The target is a bacterial AsnC family transcriptional regulator.

Target sequence: MAISAYALVRISPNKVKTVVQEARKIPGVKVVHPVTGPYDAIIYLEAADMKELGKVILAEIHGLDGVIDTTTCLVVEYD

Starting antibody Fv, numbered sequentially along each chain: VH: QVQLVESGPGRVKPSQTLSLTCTVSGDSSTSKRLAYNWIRQPAGKELEWIGRIFNSGLTAYNPSLKSRVTISVDRSKNEFSLTLNSVTAADTAVYFCGRLDRLTYPEYWGQGTLVTVSS VL: AIQMTQSPSTLSASVGDRVTITCRASQDIYDALAWYQQKPGKAPKLLIYDADNLASGVPTRFSGSGSGTEFTLTISSLQPDDFASYYCQQDDGTLTFGRGTKVEIK

Predicted complex (target, then binder):
Amino acid sequence: MAISAYALVRISPNKVKTVVQEARKIPGVKVVHPVTGPYDAIIYLEAADMKELGKVILAEIHGLDGVIDTTTCLVVEYD
Amino acid sequence: QVQLVESGPGRVKPSQTLSLTCTVSGDSSTSKRLAYNWIRQPAGKELEWIGRIFNSGLTAYNPSLKSRVTISVDRSKNEFSLTLNSVTAADTAVYFCGRLDRLTYPEYWGQGTLVTVSS
Amino acid sequence: AIQMTQSPSTLSASVGDRVTITCRASQDIYDALAWYQQKPGKAPKLLIYDADNLASGVPTRFSGSGSGTEFTLTISSLQPDDFASYYCQQDDGTLTFGRGTKVEIK
């Protein structure tokens, strides 16, 4: 069962461009948008399961130089 | 200084599996994110990316090869490997391994190893 | 996948000439374009990254320009050591090379 999520990312000043470019290379990351407001980028991603999602969020996205923190919002479906 | 060296058999029979290893030496706790790549080049032709593996174990593959390719890492040996199934003569090429991370350079390439697919 | 169209495929020039090689991406890749030099029997060598940044140890006669979908590598005064093939490269998660430009010294 596939999982869809959004990562709301805070990024150090002057590193937004680099983080956006490198995030696009990570498997499972589908769209990366730099944004205004309390976050610096919003990332849409898909993973096969929660273990893979953890690798994308914790190991790869959060590990990018310049990422201060991430907030993960899982996509939910209502009947 | 970081060095990458490809190793494996120089000849593989058609329909069999090509297996290569890239040994990484001179590194250490290098940096925040690394991805190791496999790239090949048939004689007189363009470079073709095969795929990469990240520190997390995530992989990305060239869509044209994805059904036949596996890349894995053995951190205890500082090695990463390429497996390409069901090879044909079209898979004859020089195979390179490389660390091509734009966040932390310089880039490192292996010297390349020729793999010939023939009976 | 993003396709890279590189031109010309072959270029003949004399020592001292200004050489220009172009690369076109099938969609916007911002400035995320690299240029490589490859000599026969050797691995590719990075010349330019992010469209216009000269890699360490690369002679200043090499320069890059462009953004979006159109990119150019320029060798301001061709030297004998510059006989090689040149490739552009982009990486949006799928790493793609141009078909290459062989520079032959006339």

Every structure and outcome here is a computational prediction, and none has been confirmed by experiment.

## Round 1: light D91E

Q: If we swap in light D91E, does the binder hold the target any differently?

A: Yes, its predicted hold is far weaker. Light Asp91, in CDR-L3, rests against Lys25 on a target helix and forms a salt bridge with it. Glutamate keeps the charge and adds length, yet the variant has no reliable pose to explain the drop. The starting design remains the reference.

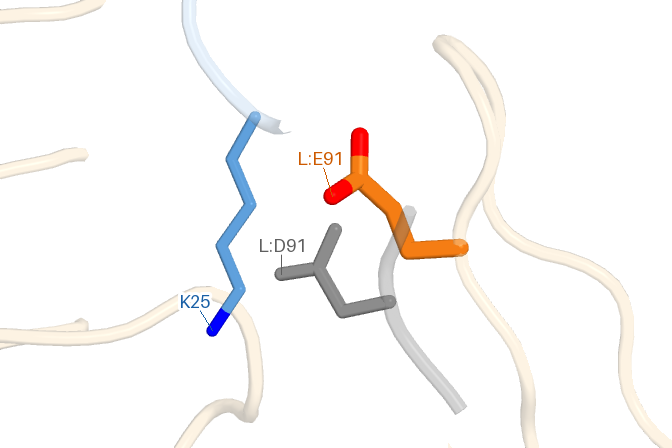
Light D91E near target Lys25, with the old side chain gray, the new one orange and target residues blue. In every panel, a dashed line is a polar contact in that particular model; some don't hold up in repeat predictions, and the text doesn't count them.

## Round 2: heavy F54Y

Q: What is the verdict on heavy F54Y: tighter, looser or the same?

A: Much looser, by prediction. Heavy Phe54, in CDR-H2, lies against target Ile26, Pro27 and Glu60. An added hydroxyl may fit poorly in this partly nonpolar spot, though the variant's placement is too uncertain to tell. Phenylalanine stays.

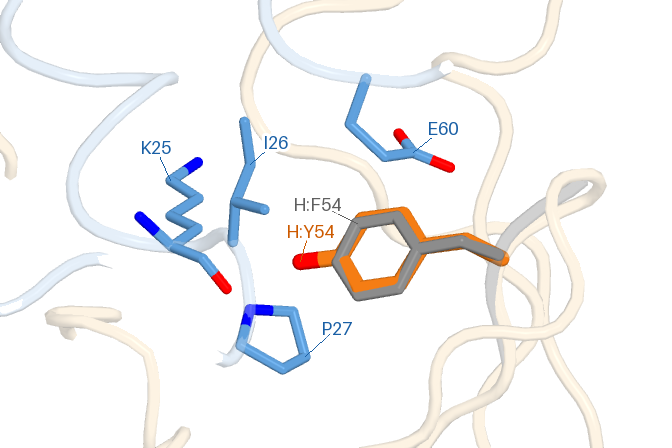
Heavy F54Y overlaid on the earlier design's pose, with target Lys25, Ile26, Pro27 and Glu60.

## Round 3: light D92L

Q: Is binding lost with light D92L?

A: No, predicted binding improves. Light Asp92 only grazes target Arg24 and Lys25, whereas leucine settles against Arg24, plausibly using the hydrocarbon stretch of that long side chain.

The heavy chain adjusts too. Its Arg52 gains a hydrogen bond to the target's Lys25 backbone, Leu58 reaches target Glu52, and Arg102 meets Lys25. Heavy Asp101 no longer sits near the like-charged target Glu22, while heavy Ser56 gives up some contact with target Glu60. This variant becomes the reference.

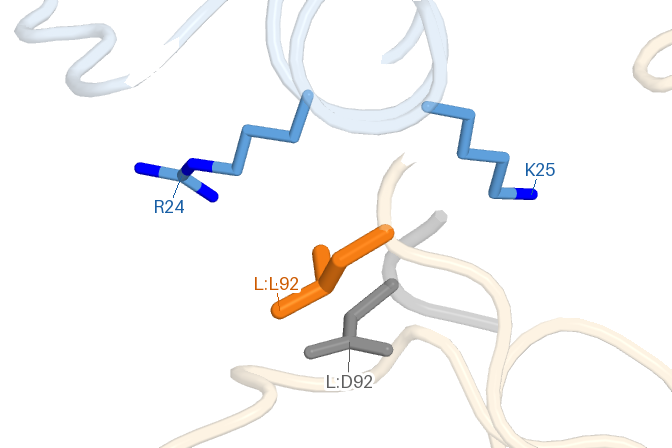
Light D92L beside target Arg24 and Lys25.

## Round 4: light L92F

Q: Is light L92F expected to increase affinity?

A: No, a large decrease is expected. Phenylalanine still contacts target Arg24, but heavy Arg102 comes away from target Lys25. A rigid ring may fit here less well than leucine, which is kept.

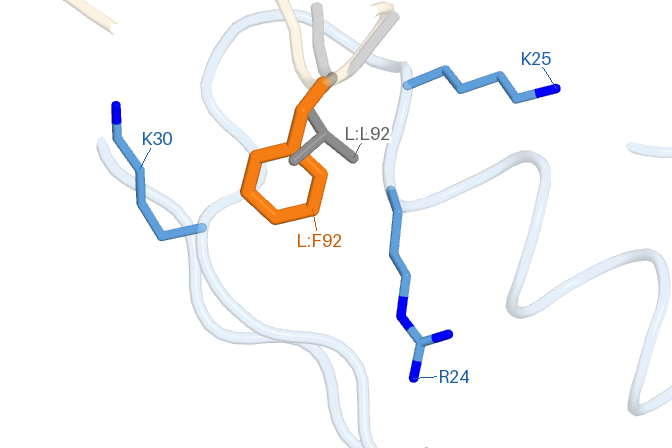
Light L92F with target Arg24, Lys25 and Lys30.

## Round 5: light D91G

Q: Light D91G would impair recognition of the target. True?

A: True, predicted recognition suffers badly. Light Asp91 leans on target Lys25, which glycine hardly reaches. Heavy Thr104 picks up contact with that lysine, but heavy Arg102 loses it and heavy Leu103 leaves target Glu22. Removing an acidic side chain beside the lysine appears costly, so Asp91 stays.

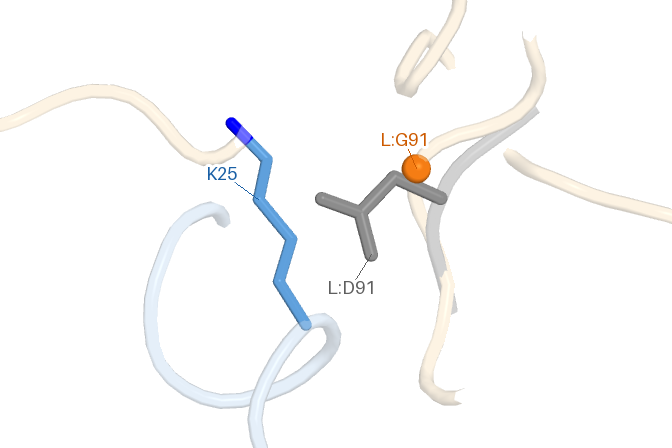
Light D91G near target Lys25.

## Round 6: light Y30G

Q: Would light Y30G be a gain or a loss for binding?

A: A large predicted loss. Light Tyr30, in CDR-L1, offers target Arg24 a broad aromatic surface that glycine cannot replace. Target Lys25 also loses its backbone hydrogen bond from heavy Arg52 and its contacts with heavy Arg102 and light Asp91. The tyrosine probably steadies this whole patch, and it is retained.

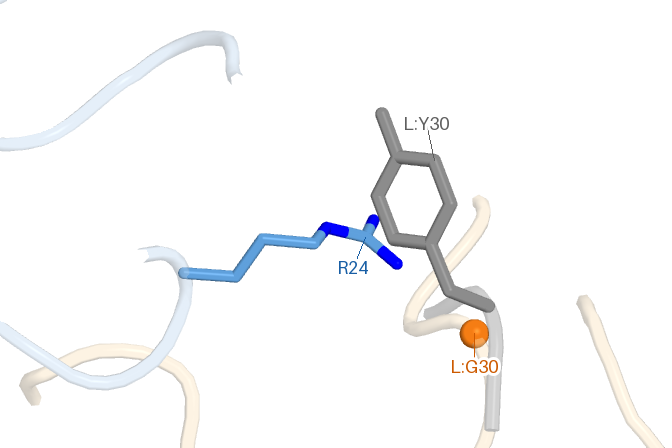
Light Y30G near target Arg24.

## Round 7: light D50N

Q: Does swapping in light D50N change the binder's hold?

A: Yes, it is predicted to hold on better. Light Asp50, in CDR-L2, forms a salt bridge with target Lys25 but sits close to the negative Glu22. Neutral asparagine hydrogen-bonds to Lys25 and Gln21 and nestles against the latter, though heavy Arg102 slips off Lys25. In this setting, hydrogen bonds without repulsion seem to outweigh the salt bridge. This is the new reference.

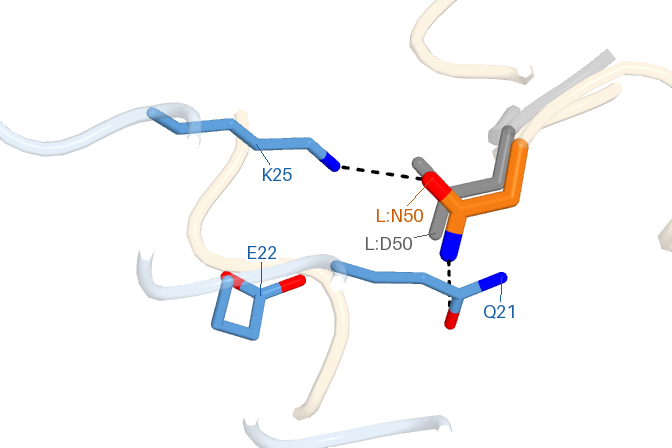
Light D50N among target Gln21, Glu22 and Lys25.

## Round 8: light L92W

Q: With light L92W, is binding tighter, looser or the same?

A: Far looser, as modelled. Leucine's contact with target Arg24 gives way to a complex that cannot be placed with confidence. Together with phenylalanine, tryptophan suggests that bulky rings are unwelcome here. Leucine stays.

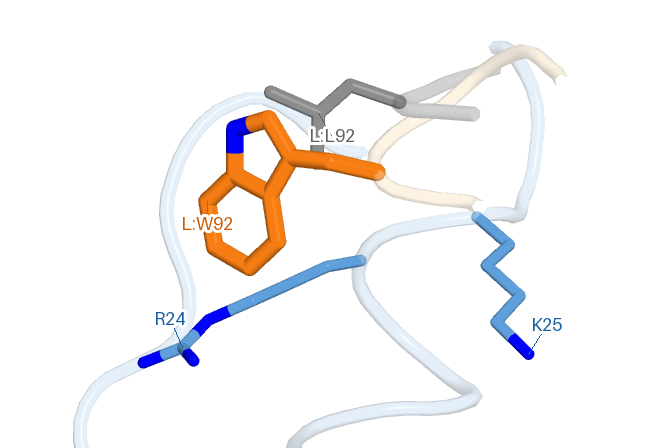
Light L92W beside target Arg24 and Lys25.

## Round 9: light D91E

Q: Is binding lost with light D91E on the current reference?

A: No, predicted binding is preserved. Light Asp91 now touches target Lys25 without a salt bridge, and glutamate keeps the contact while adding one, for no net benefit. The contrast with round 1 suggests that tolerance for the longer acid depends on its surroundings. The reference is unchanged.

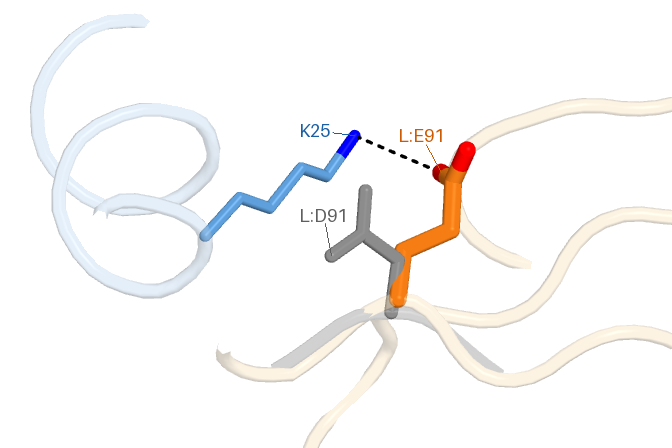
Light D91E next to target Lys25.

## Round 10: light L92I

Q: Should we expect higher affinity from light L92I?

A: No, a decrease is expected. Isoleucine also lies against target Arg24, but light Asn50 loses its hydrogen bond to target Gln21. Branching nearer the backbone may nudge the light chain out of position. Leucine is kept.

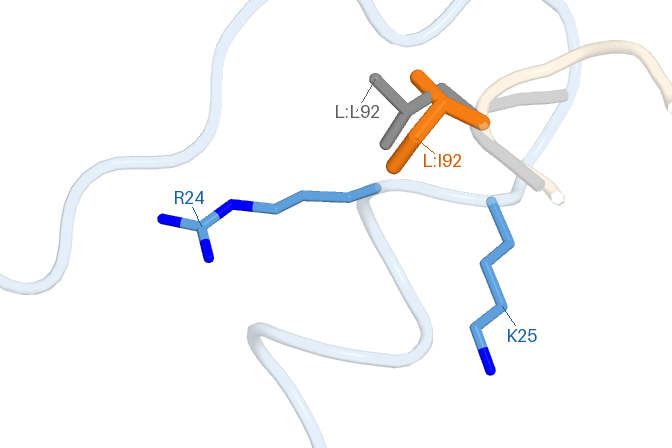
Light L92I beside target Arg24 and Lys25.

## Round 11: light D91N

Q: Is it true that light D91N would impair recognition?

A: True, and the predicted impairment is large. Asparagine is about the size of the aspartate that meets target Lys25, but lacks its charge. No dependable pose emerges, though the result fits a need for an acid here. Asp91 remains.

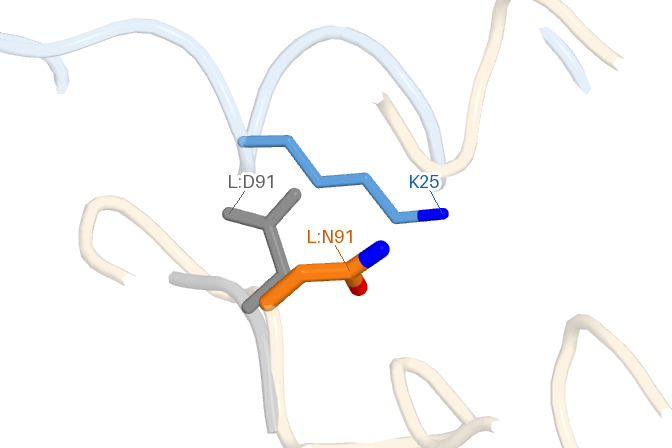
Light D91N superimposed on the earlier design's pose, near target Lys25.

## Round 12: heavy S56D

Q: Is heavy S56D a gain or a loss?

A: A steep loss in predicted binding. Heavy Ser56, in CDR-H2, hydrogen-bonds to target Glu60. Aspartate would set one negative charge against another, a likely cause, although the variant's pose is too uncertain to confirm it. Serine stays.

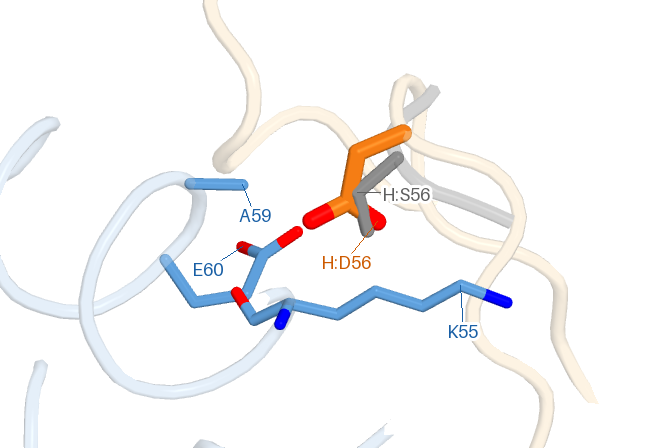
Heavy S56D laid onto the earlier design's pose, with target Lys55, Ala59 and Glu60.

## Round 13: heavy P106K

Q: If we swap in heavy P106K, does the hold change?

A: Yes, the predicted hold is stronger. Neither proline nor lysine at this CDR-H3 position touches the target consistently, while heavy Ser56 regains close contact with target Glu60. Direct contacts do not explain the gain, which might come from altered loop shape or charge. The variant becomes the reference.

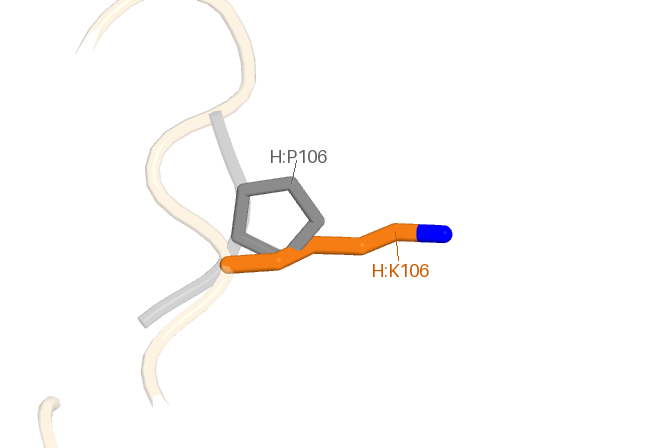
Heavy P106K, with no target residue close enough to be drawn.

## Round 14: heavy F54L

Q: What is the verdict on heavy F54L: tighter, looser or the same?

A: About the same, by prediction. Leucine covers target Pro27 and Glu60 as phenylalanine does, and heavy Arg33 gains a salt bridge and a backbone hydrogen bond with Glu60. A nonpolar side chain seems sufficient, with or without a ring. The reference keeps Phe54.

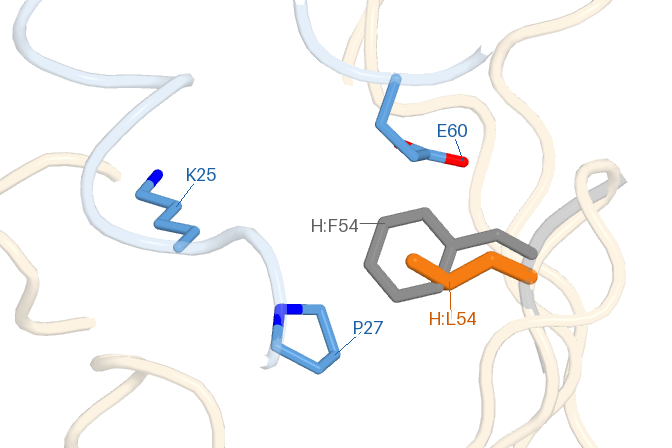
Heavy F54L with target Lys25, Pro27 and Glu60.

## Round 15: light D91E

Q: Does light D91E cost binding now that heavy Lys106 is present?

A: No, predicted binding is maintained. As in round 9, glutamate retains aspartate's contact with target Lys25 and adds a salt bridge. Either acid appears to serve, and Asp91 stays.

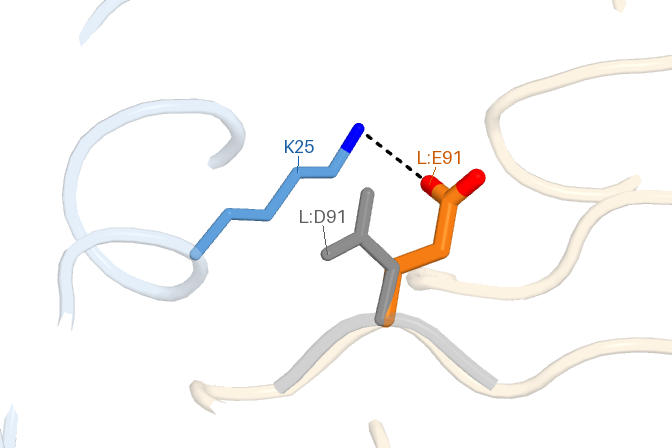
Light D91E alongside target Lys25.

## Round 16: light L92E

Q: Is light L92E expected to raise affinity?

A: No, little change is expected. Glutamate gives up leucine's close fit to target Arg24 and only brushes it and Lys25. Heavy Arg33 gains a salt bridge and backbone hydrogen bond with target Glu60 and touches Gly63, while heavy Leu58 leaves target Lys55. These shifts may cancel, so a nonpolar residue is evidently not essential here. The reference keeps leucine.

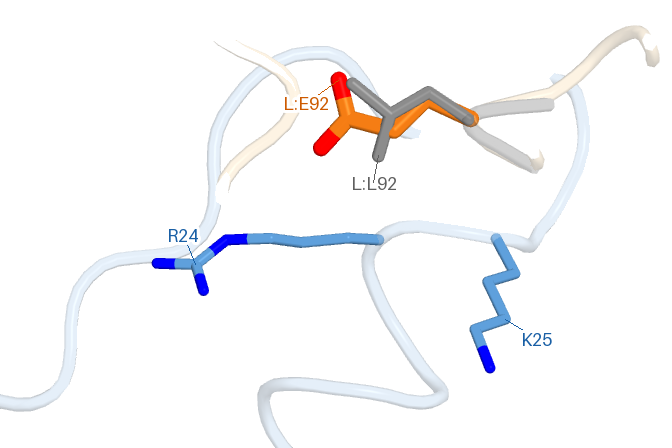
Light L92E beside target Arg24 and Lys25.

## Round 17: light N50D

Q: Light N50D would impair recognition. True?

A: Not true, predicted recognition stays steady. Aspartate trades asparagine's hydrogen bonds to target Gln21 and Lys25 for the Lys25 salt bridge, again close to Glu22. Heavy Arg33 also gains a salt bridge and backbone hydrogen bond with target Glu60, which may compensate. Asparagine's earlier advantage thus seems to depend on context. The reference is unchanged.

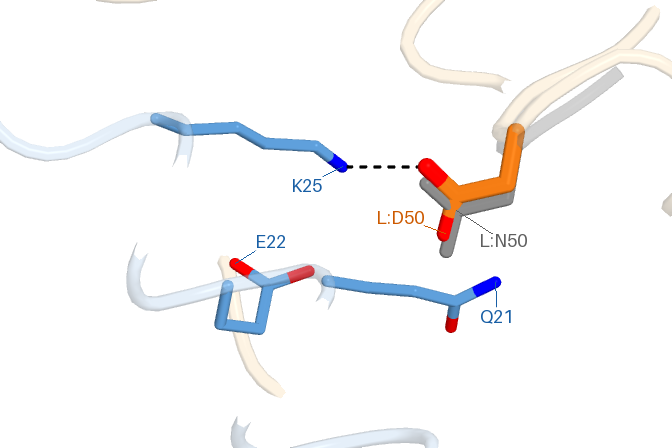
Light N50D among target Gln21, Glu22 and Lys25.

## What this target wants

The best design comes from round 13 and carries light D92L, light D50N and heavy P106K. It has a confidently modelled interface and is predicted to bind far better than the start.

Final sequence: VH: QVQLVESGPGRVKPSQTLSLTCTVSGDSSTSKRLAYNWIRQPAGKELEWIGRIFNSGLTAYNPSLKSRVTISVDRSKNEFSLTLNSVTAADTAVYFCGRLDRLTYKEYWGQGTLVTVSS VL: AIQMTQSPSTLSASVGDRVTITCRASQDIYDALAWYQQKPGKAPKLLIYNADNLASGVPTRFSGSGSGTEFTLTISSLQPDDFASYYCQQDLGTLTFGRGTKVEIK

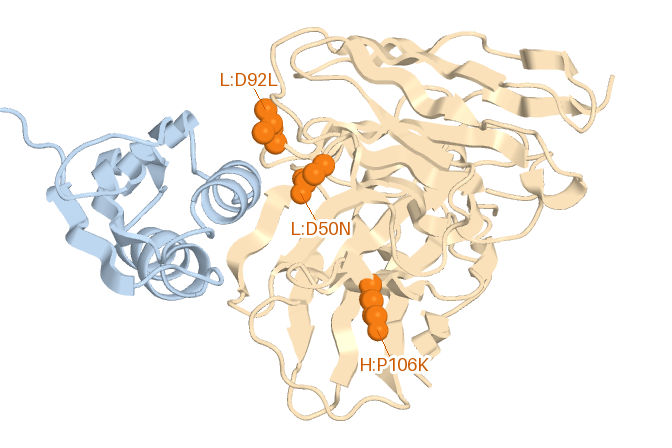
The final complex, with the target pale blue, the binder pale orange and side chains that differ from the start as orange spheres.

Along the target helix bearing Gln21, Glu22, Arg24 and Lys25, the predictions favor tyrosine at light 30 and leucine at light 92 against Arg24, and an acid at light 91 beside Lys25. Aspartate is the safer acid, since glutamate is tolerated only in later designs. Asparagine suits light 50, though aspartate matches it in the final setting, as glutamate matches leucine at light 92. Light Asp31 and heavy Arg52 and Tyr105 add hydrogen bonds to this helix, but their roles are untested.

Around target Pro27 and Glu60, the predictions favor phenylalanine or leucine at heavy 54 and a small hydrogen-bond donor, serine, at heavy 56. Heavy Leu58 and Arg102, also untested, supply packing and a salt bridge to Glu60, respectively. Lysine is preferred to proline at heavy 106, apparently through an indirect effect.

The predictions argue against aromatic rings or isoleucine at light 92, glycine at light 30, loss of the charge at light 91, tyrosine at heavy 54 and aspartate at heavy 56.